Interviewer: The starting design is a 73-residue minibinder for the S-adenosylmethionine decarboxylase proenzyme of Candidatus Curtissbacteria.

Target: MQTKRYHIICDLKNCNEKIKDKQAIREFLEGFVKMLNMTILEGPIIAEGLPENPGLSAVVIIDYSDISVHSFTKYDEALIDIFSCKEFNKELALDYCLKFFGVDKENSRIKEIWWG

Starting design: MSEEELRRLREELVRELSEIVEGLLRLSDRHRYPVEVMFDLAVDFLEKAETKEEAERIYQGARNFFEFYRERA

This is the structural model for those sequences.
């Protein structure tokens, strides 16, 4: 049986100020893993962008691959990537992202990729 | 499970999460934002759950979320 791969990319516009807050980003990633009933293996690791492209970049390694977030604080935007070999509730994952960063659904774009 | 039994289960799970959140925020206000985000989300999804298994999965995820922050309160 082939291992299935579930990949969701979320582009968020008009994010709230949480995209500028390292503690909030850590809480977002840690909480995300827990709400999906998954296990953190490493991280989150959080880095600041260079002054010419300000934002936060973070990744957490989970028992089923990883979750990452990249904020673009000049534009109040965030890119969130969920990659997992375990199926997860895609609607719950999306709504968590929207609610955490205060984004209306019409200001989001979602790409889903899976094979297996 | 009957429609009525599922409705009662969803209401019970929401009540349980409400008590957990109230207790957590009484102990500490440190993580109020993520806790309130997760509670609102869990209520929304529990109200839409169509099976016992779906409702219990949502509840368990929310409970894991709150327990994580309780340990950090």
């Amino acid at each position: 049986m082939q291992t299935k791969r579930y990949h969701i990319i979320c582009d968020l516009k008009n994010c709230n100020e949480k995209i500028k807050d390292k503690q909030a980003i850590r809480e977002f990633l840690e909480g995300f893993v827990k709400m999906l009933n998954m296990t953190i293996l490493e991280g989150p690791i959080i880095a600041e962008g260079l002054p010419e492209n300000p934002g936060l970049s973070a990744v957490v390694i989970i028992d089923y691959s990883d979750i990452s977030v990249h904020s673009f604080t000049k534009y109040d935007e965030a890119l969130i990537d969920i990659f997992s070999c375990k199926e997860f509730n895609k609607e719950l994952a999306l709504d968590y992202c929207l609610k955490f960063f205060g984004v209306d659904k019409e200001n989001s774009r979602i790409k889903e990729i899976w094979w297996g | 499970m009957s429609e009525e039994e599922l409705r009662r289960l969803r209401e019970e799970l929401v009540r349980e999460l409400s008590e957990i959140v109230e207790g957590l925020l009484r102990l500490s206000d440190r993580h109020r934002y993520p806790v309130e985000v997760m509670f609102d989300l869990a209520v929304d999804f529990l109200e839409k759950a169509e099976t016992k298994e779906e409702a219990e999965r949502i509840y368990q995820g929310a409970r894991n979320f709150f327990e994580f922050y309780r340990e950090r309160a």

How does it sit on the target?

Designer: Every structure and binding outcome here comes from computation, not measurement. The binder lies against the target with its second and third helices. On helix 2, Y33, P34, V37, M38, L41 and F45 cover a surface that includes the target's M35, L92, Y96 and F100, along with charged neighbours. On helix 3, N64, F65, F68 and Y69 follow the target's stretch from E27 to N37. Each candidate is built on the best design so far, the template, and compared with it.

Interviewer: Describe how the M38->R candidate binds compared with the starting design.

Designer: It is predicted to bind far more weakly. The binder's M38 rests against the target's M35 and Y96, whereas the arginine version finds no reliable placement. That greasy patch probably cannot compensate for burying a charge.

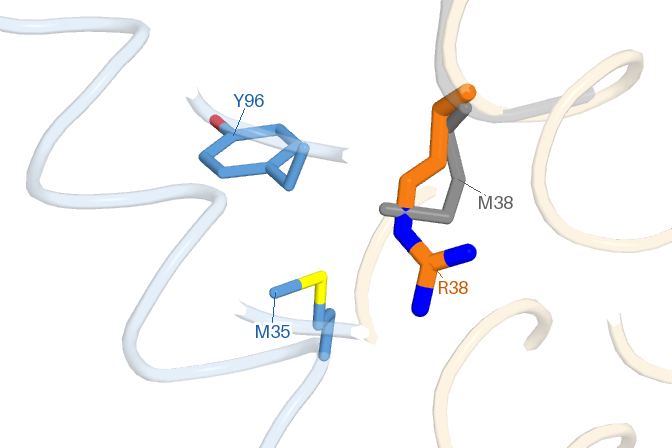
M38->R is laid onto the earlier design's pose near target M35 and Y96, with the old side chain gray, the new one orange and target residues blue. The close-ups each come from a single predicted structure, whose polar contacts are dashed; only those that persist from model to model count as bonds in the text.

Interviewer: Does V37->W bind more tightly than the template?

Designer: No, far less tightly, by prediction. The binder's V37 fits against the target's Y96, K99 and F100, and with tryptophan no convincing complex emerges. Both side chains are hydrophobic, so bulk is the likely problem.

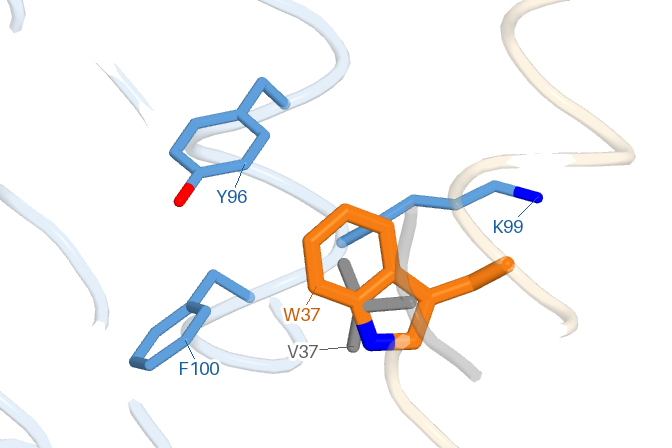
V37->W is shown with target Y96, K99 and F100.

Interviewer: Predict the direction in which P34->R shifts affinity.

Designer: Downward; predicted affinity drops sharply. P34, early in the binder's helix 2, touches the target's E27. Arginine might seem a good partner for that acid, yet this candidate has no dependable binding position. Compact, rigid proline may suit the tight space or help shape the start of the helix.

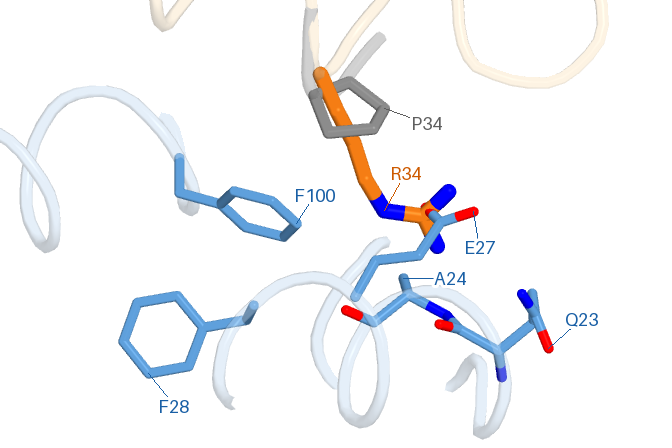
P34->R is laid onto the earlier design's pose near target Q23, A24, E27, F28 and F100.

Interviewer: Is R57->S/F68->Y going to bind worse?

Designer: No, it is expected to bind better, and it becomes the template. Both substitutions are on helix 3. Tyrosine keeps the phenylalanine's contacts with the target's E30 and K34 and adds a hydrogen bond to E30, a natural partner for a hydroxyl. The binder's R57 only grazes the target's N37, while S57 has a backbone hydrogen bond with it. Either substitution, or both, could account for the gain.

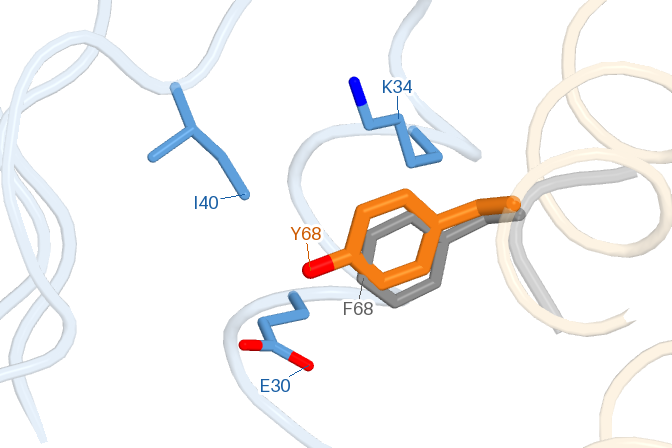
F68->Y is shown with target E30, K34 and I40.

Interviewer: How does Y33->W/L41->E compare with the new template in affinity?

Designer: It falls far short in the predictions. Tryptophan keeps the tyrosine's contacts with the target's K18 and F100 but loses its hydrogen bond to N16. Glutamate lies where leucine did, among the target's L92, D95, Y96 and K99, bringing a negative charge close to D95. It gains a hydrogen bond to the backbone of Y96, and the binder's D40 gains a salt bridge to target K99. Repulsion and charge burial plausibly outweigh these, though the blame cannot be divided between the substitutions.

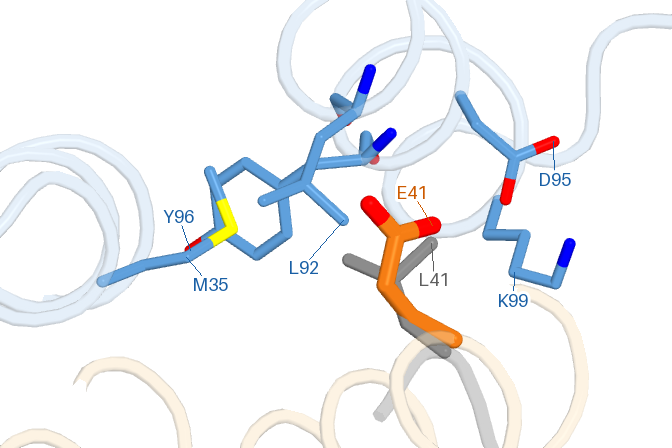
L41->E is shown with target M35, L92, D95, Y96 and K99.

Interviewer: Should E47->R be avoided?

Designer: No, it boosts predicted binding and joins R57->S/F68->Y in the template. Neither side chain at this helix 2 position makes lasting contact with the target, so the contacts do not explain the gain.

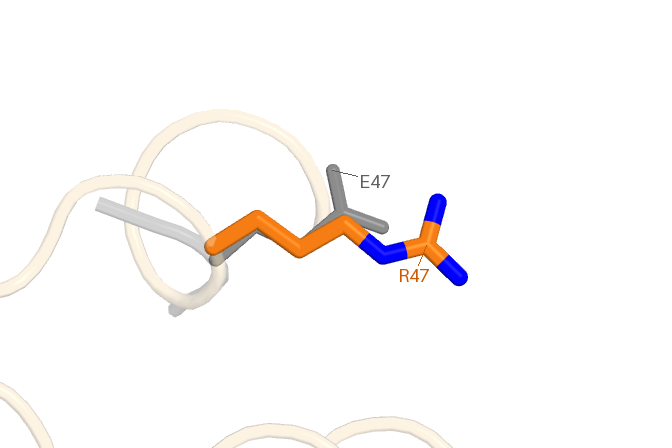
E47->R is shown with no target residue close enough to draw.

Interviewer: Describe how F45->L binds compared with that template.

Designer: It binds more weakly in the model. The binder's F45 spans the target's E91, L92 and D95, while leucine reaches only L92. The binder's V37 also loses touch with target Y96. Being hydrophobic seems insufficient here if the side chain covers less of the surface.

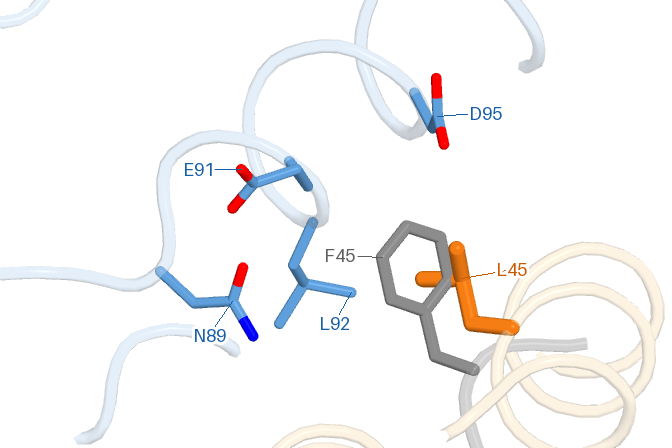
F45->L is shown with target N89, E91, L92 and D95.

Interviewer: Does R30->A/L41->F bind more tightly than the template?

Designer: No, it is computed to bind far less tightly. In the template, the loop residue R30 just brushes the target's E27, and L41 nestles among the target's L92, D95, Y96 and K99. The candidate cannot be placed with confidence. A rigid ring may crowd the leucine's site, but removing the arginine could also matter.

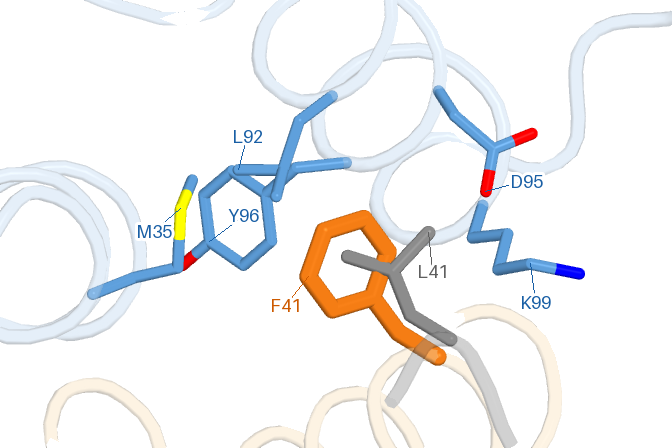
L41->F is shown with target M35, L92, D95, Y96 and K99.

Interviewer: Which way does G61->V shift affinity?

Designer: Downward; affinity is expected to drop. G61, on the binder's helix 3, skims the target's K34 and M35. Valine makes fuller contact, with target M35 and L92, but the binder's N64 no longer leans on target K34, nor its Y69 on target E27. The added bulk may prop the helix away from the surface.

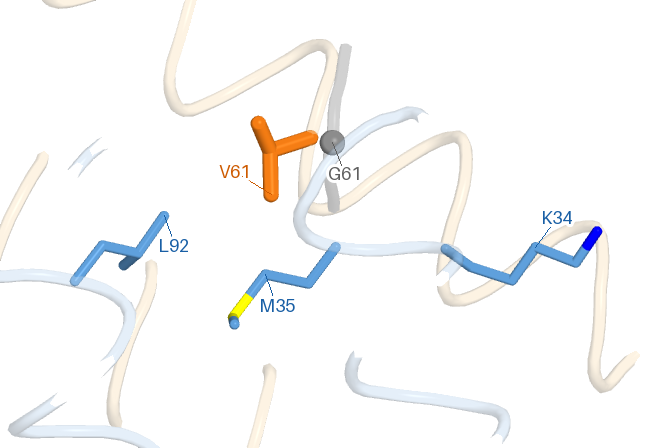
G61->V is shown with target K34, M35 and L92.

Interviewer: Is E22->Q/Y68->D going to bind worse?

Designer: Yes, far worse, the prediction says. Position 22, on helix 1, has no persistent target contact either way. At 68, aspartate forms a salt bridge with the target's K34 but gives up the tyrosine's packing and hydrogen bond with E30. The binder's N64 loses target K34 and N37, and its F65 shifts from target Y96 to K34. New links from binder D40 to target K99 and binder K48 to target E91 do not compensate. Trading a ring for a short acid near target E30 is the likelier cause, though it is not isolated.

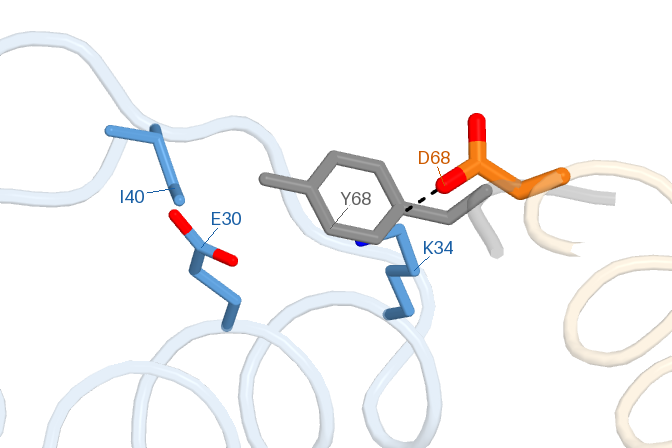
Y68->D is shown with target E30, K34 and I40.

Interviewer: I would like to know how N64->G compares with the template in affinity.

Designer: Its modelled affinity falls short. The binder's N64 lies against the target's K34 and hydrogen bonds to N37. Glycine keeps only a faint touch on K34, and the binder's F65 loses target Y96. The missing amide probably matters, and glycine may also loosen helix 3.

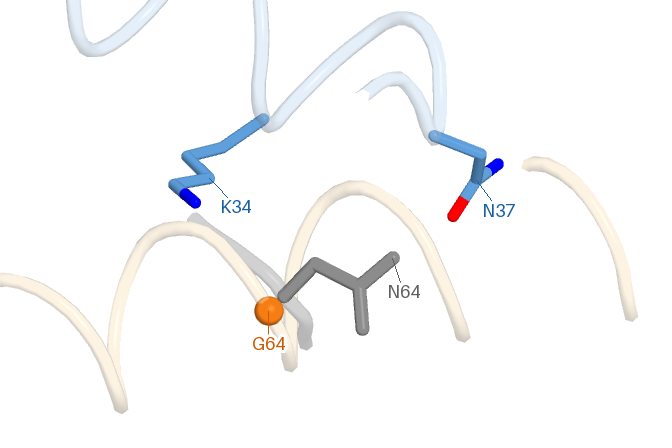
N64->G is shown with target K34 and N37.

Interviewer: Should F45->R be avoided?

Designer: Not necessarily; it is predicted to be about neutral, and the template keeps phenylalanine. Arginine still lies along the target's E91 and L92, and replaces the ring's contact with D95 by a salt bridge. Its long, positive side chain seems to suit this acidic edge. The binder's V37 loses target Y96, as with F45->L, so that loss alone is unlikely to explain the leucine result.

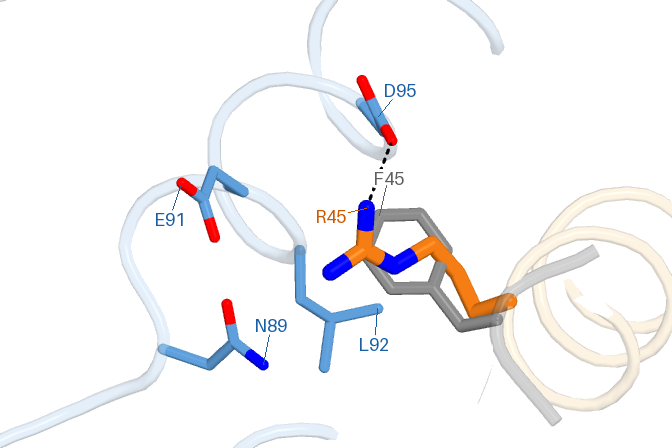
F45->R is shown with target N89, E91, L92 and D95.

Interviewer: Describe how F45->P binds compared with the template.

Designer: It is predicted to bind much more weakly. Proline holds none of the ring's contacts with the target's E91, L92 and D95. It also lacks the backbone hydrogen that a helix uses for bonding, so this far into helix 2 it may distort the fold.

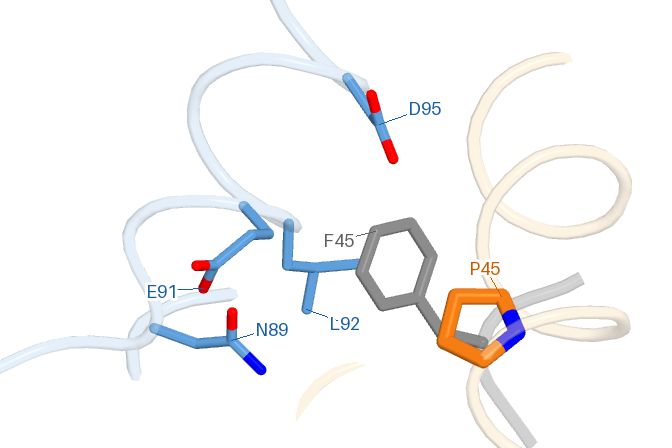
F45->P is shown with target N89, E91, L92 and D95.

Interviewer: Does K52->R bind more tightly than the template?

Designer: No, about as tightly in the model, so lysine stays. The swap preserves a positive charge at a helix 3 position where neither residue steadily engages the target.

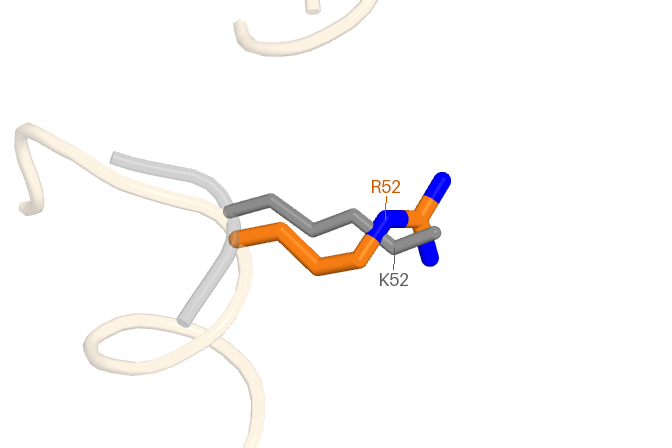
K52->R is shown with no target residue close enough to draw.

Interviewer: Predict the direction in which Y69->F shifts affinity.

Designer: Upward; computed affinity rises, and this becomes the template. The binder's Y69, on helix 3, touches the target's E27 and hydrogen bonds to its backbone. Phenylalanine gives up that bond but lies against both E27 and G31. The binder's Y68 also reaches target I40, and its D40 meets target K99. Without the hydroxyl, the ring may settle more closely over the target's glycine, where no side chain is in the way.

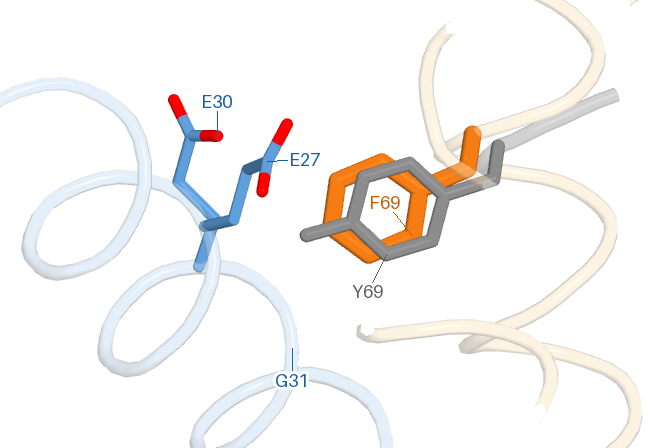
Y69->F is shown with target E27, E30 and G31.

Interviewer: Is F69->W going to bind worse?

Designer: Yes, worse by prediction. Tryptophan keeps the target's E27 but exchanges G31 for E30, and the binder's D40 loses target K99. The larger ring probably cannot use the spot over the glycine that phenylalanine occupies.

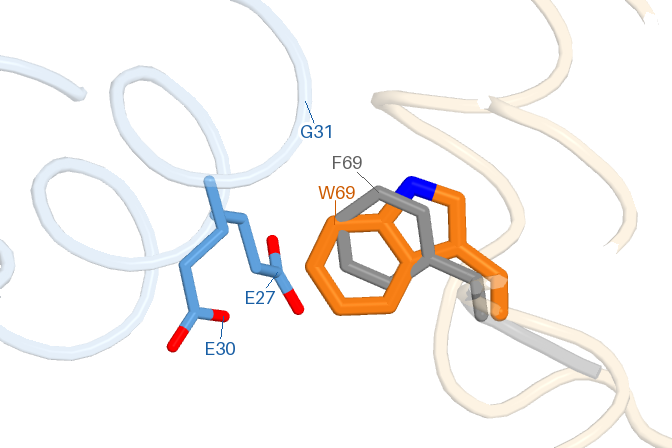
F69->W is shown with target E27, E30 and G31.

Interviewer: How does F45->H compare with the template in affinity?

Designer: It matches the template closely in the predictions and is not carried forward. Like phenylalanine, histidine covers the target's E91, L92 and D95, and it adds a hydrogen bond to D95. This suggests that spanning the patch matters more than being hydrophobic.

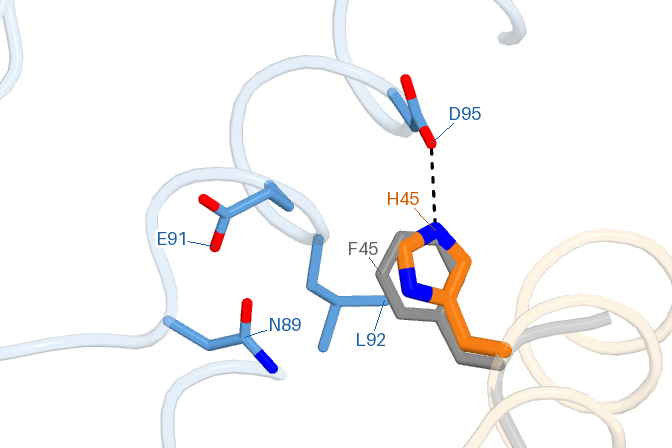
F45->H is shown with target N89, E91, L92 and D95.

Interviewer: Should V37->L/F45->I be avoided?

Designer: Yes, predicted binding drops. Leucine keeps the valine's contacts with the target's Y96, K99 and F100, while isoleucine retains target E91 and L92 but misses D95. Elsewhere, the binder's Y33, M38 and K48 gain interactions with the target's K99 backbone, Y96 and E91, respectively. However, its H31 and P34 lose target E27, and its D40 loses target K99. Isoleucine's short reach echoes F45->L, but the larger residue at 37 may contribute too.

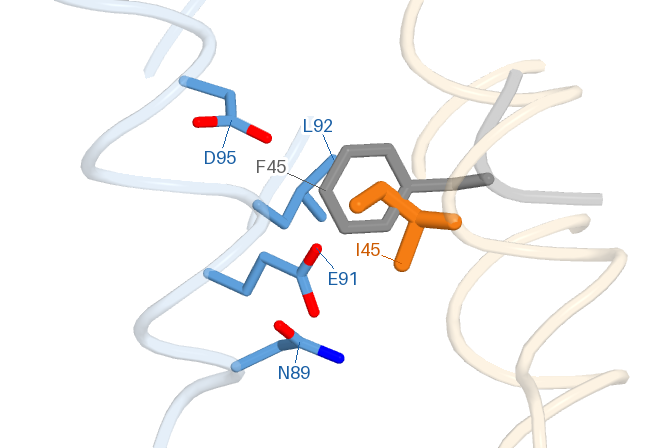
F45->I is shown with target N89, E91, L92 and D95.

Interviewer: Which design comes out best overall?

Designer: The one carrying E47->R/R57->S/F68->Y/Y69->F. It is predicted to bind far better than the starting design, and its interface is modelled with confidence.

Final design: MSEEELRRLREELVRELSEIVEGLLRLSDRHRYPVEVMFDLAVDFLRKAETKEEAESIYQGARNFFEYFRERA

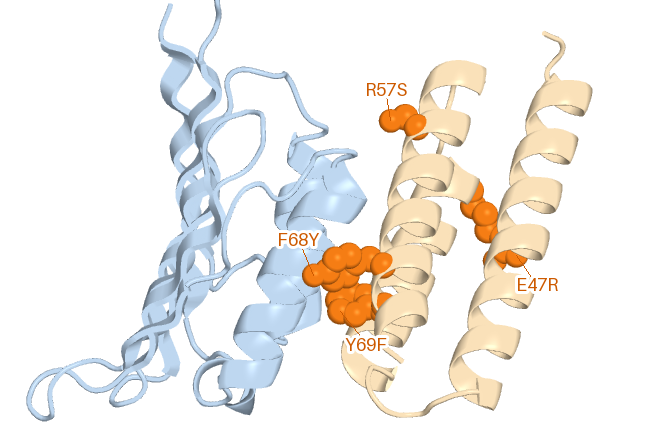
The whole final complex is shown with the target pale blue, the binder pale orange and the side chains that differ from the start as orange spheres.

Interviewer: What does this target want from a binder?

Designer: The predictions favor modest nonpolar side chains along helix 2, with V37, M38 and L41 against the target's M35, L92, Y96 and F100, and P34 beside target E27. Binder position 45 appears to need reach across the target's E91, L92 and D95, which phenylalanine, histidine and arginine supply about equally. The binder's H31 and Y33 add hydrogen bonds, though neither is examined alone.

On helix 3, they favor glycine at 61, asparagine at 64 for target N37, tyrosine at 68 for target E30 and K34, and phenylalanine at 69 over target G31. The tyrosine's gain is inseparable from that of the binder's S57, and its R47 helps for reasons the contacts do not reveal.

They argue against arginine at binder positions 34 and 38, tryptophan at 37 and 69, leucine or proline at 45, valine at 61 and glycine at 64. Acids at 41 and 68 and phenylalanine at 41 also look unfavorable, though only on the evidence of paired substitutions. Overall, the predictions favor side chains that fit the space and preserve their neighbours' contacts, and an extra hydrogen bond or salt bridge is no guarantee of a gain.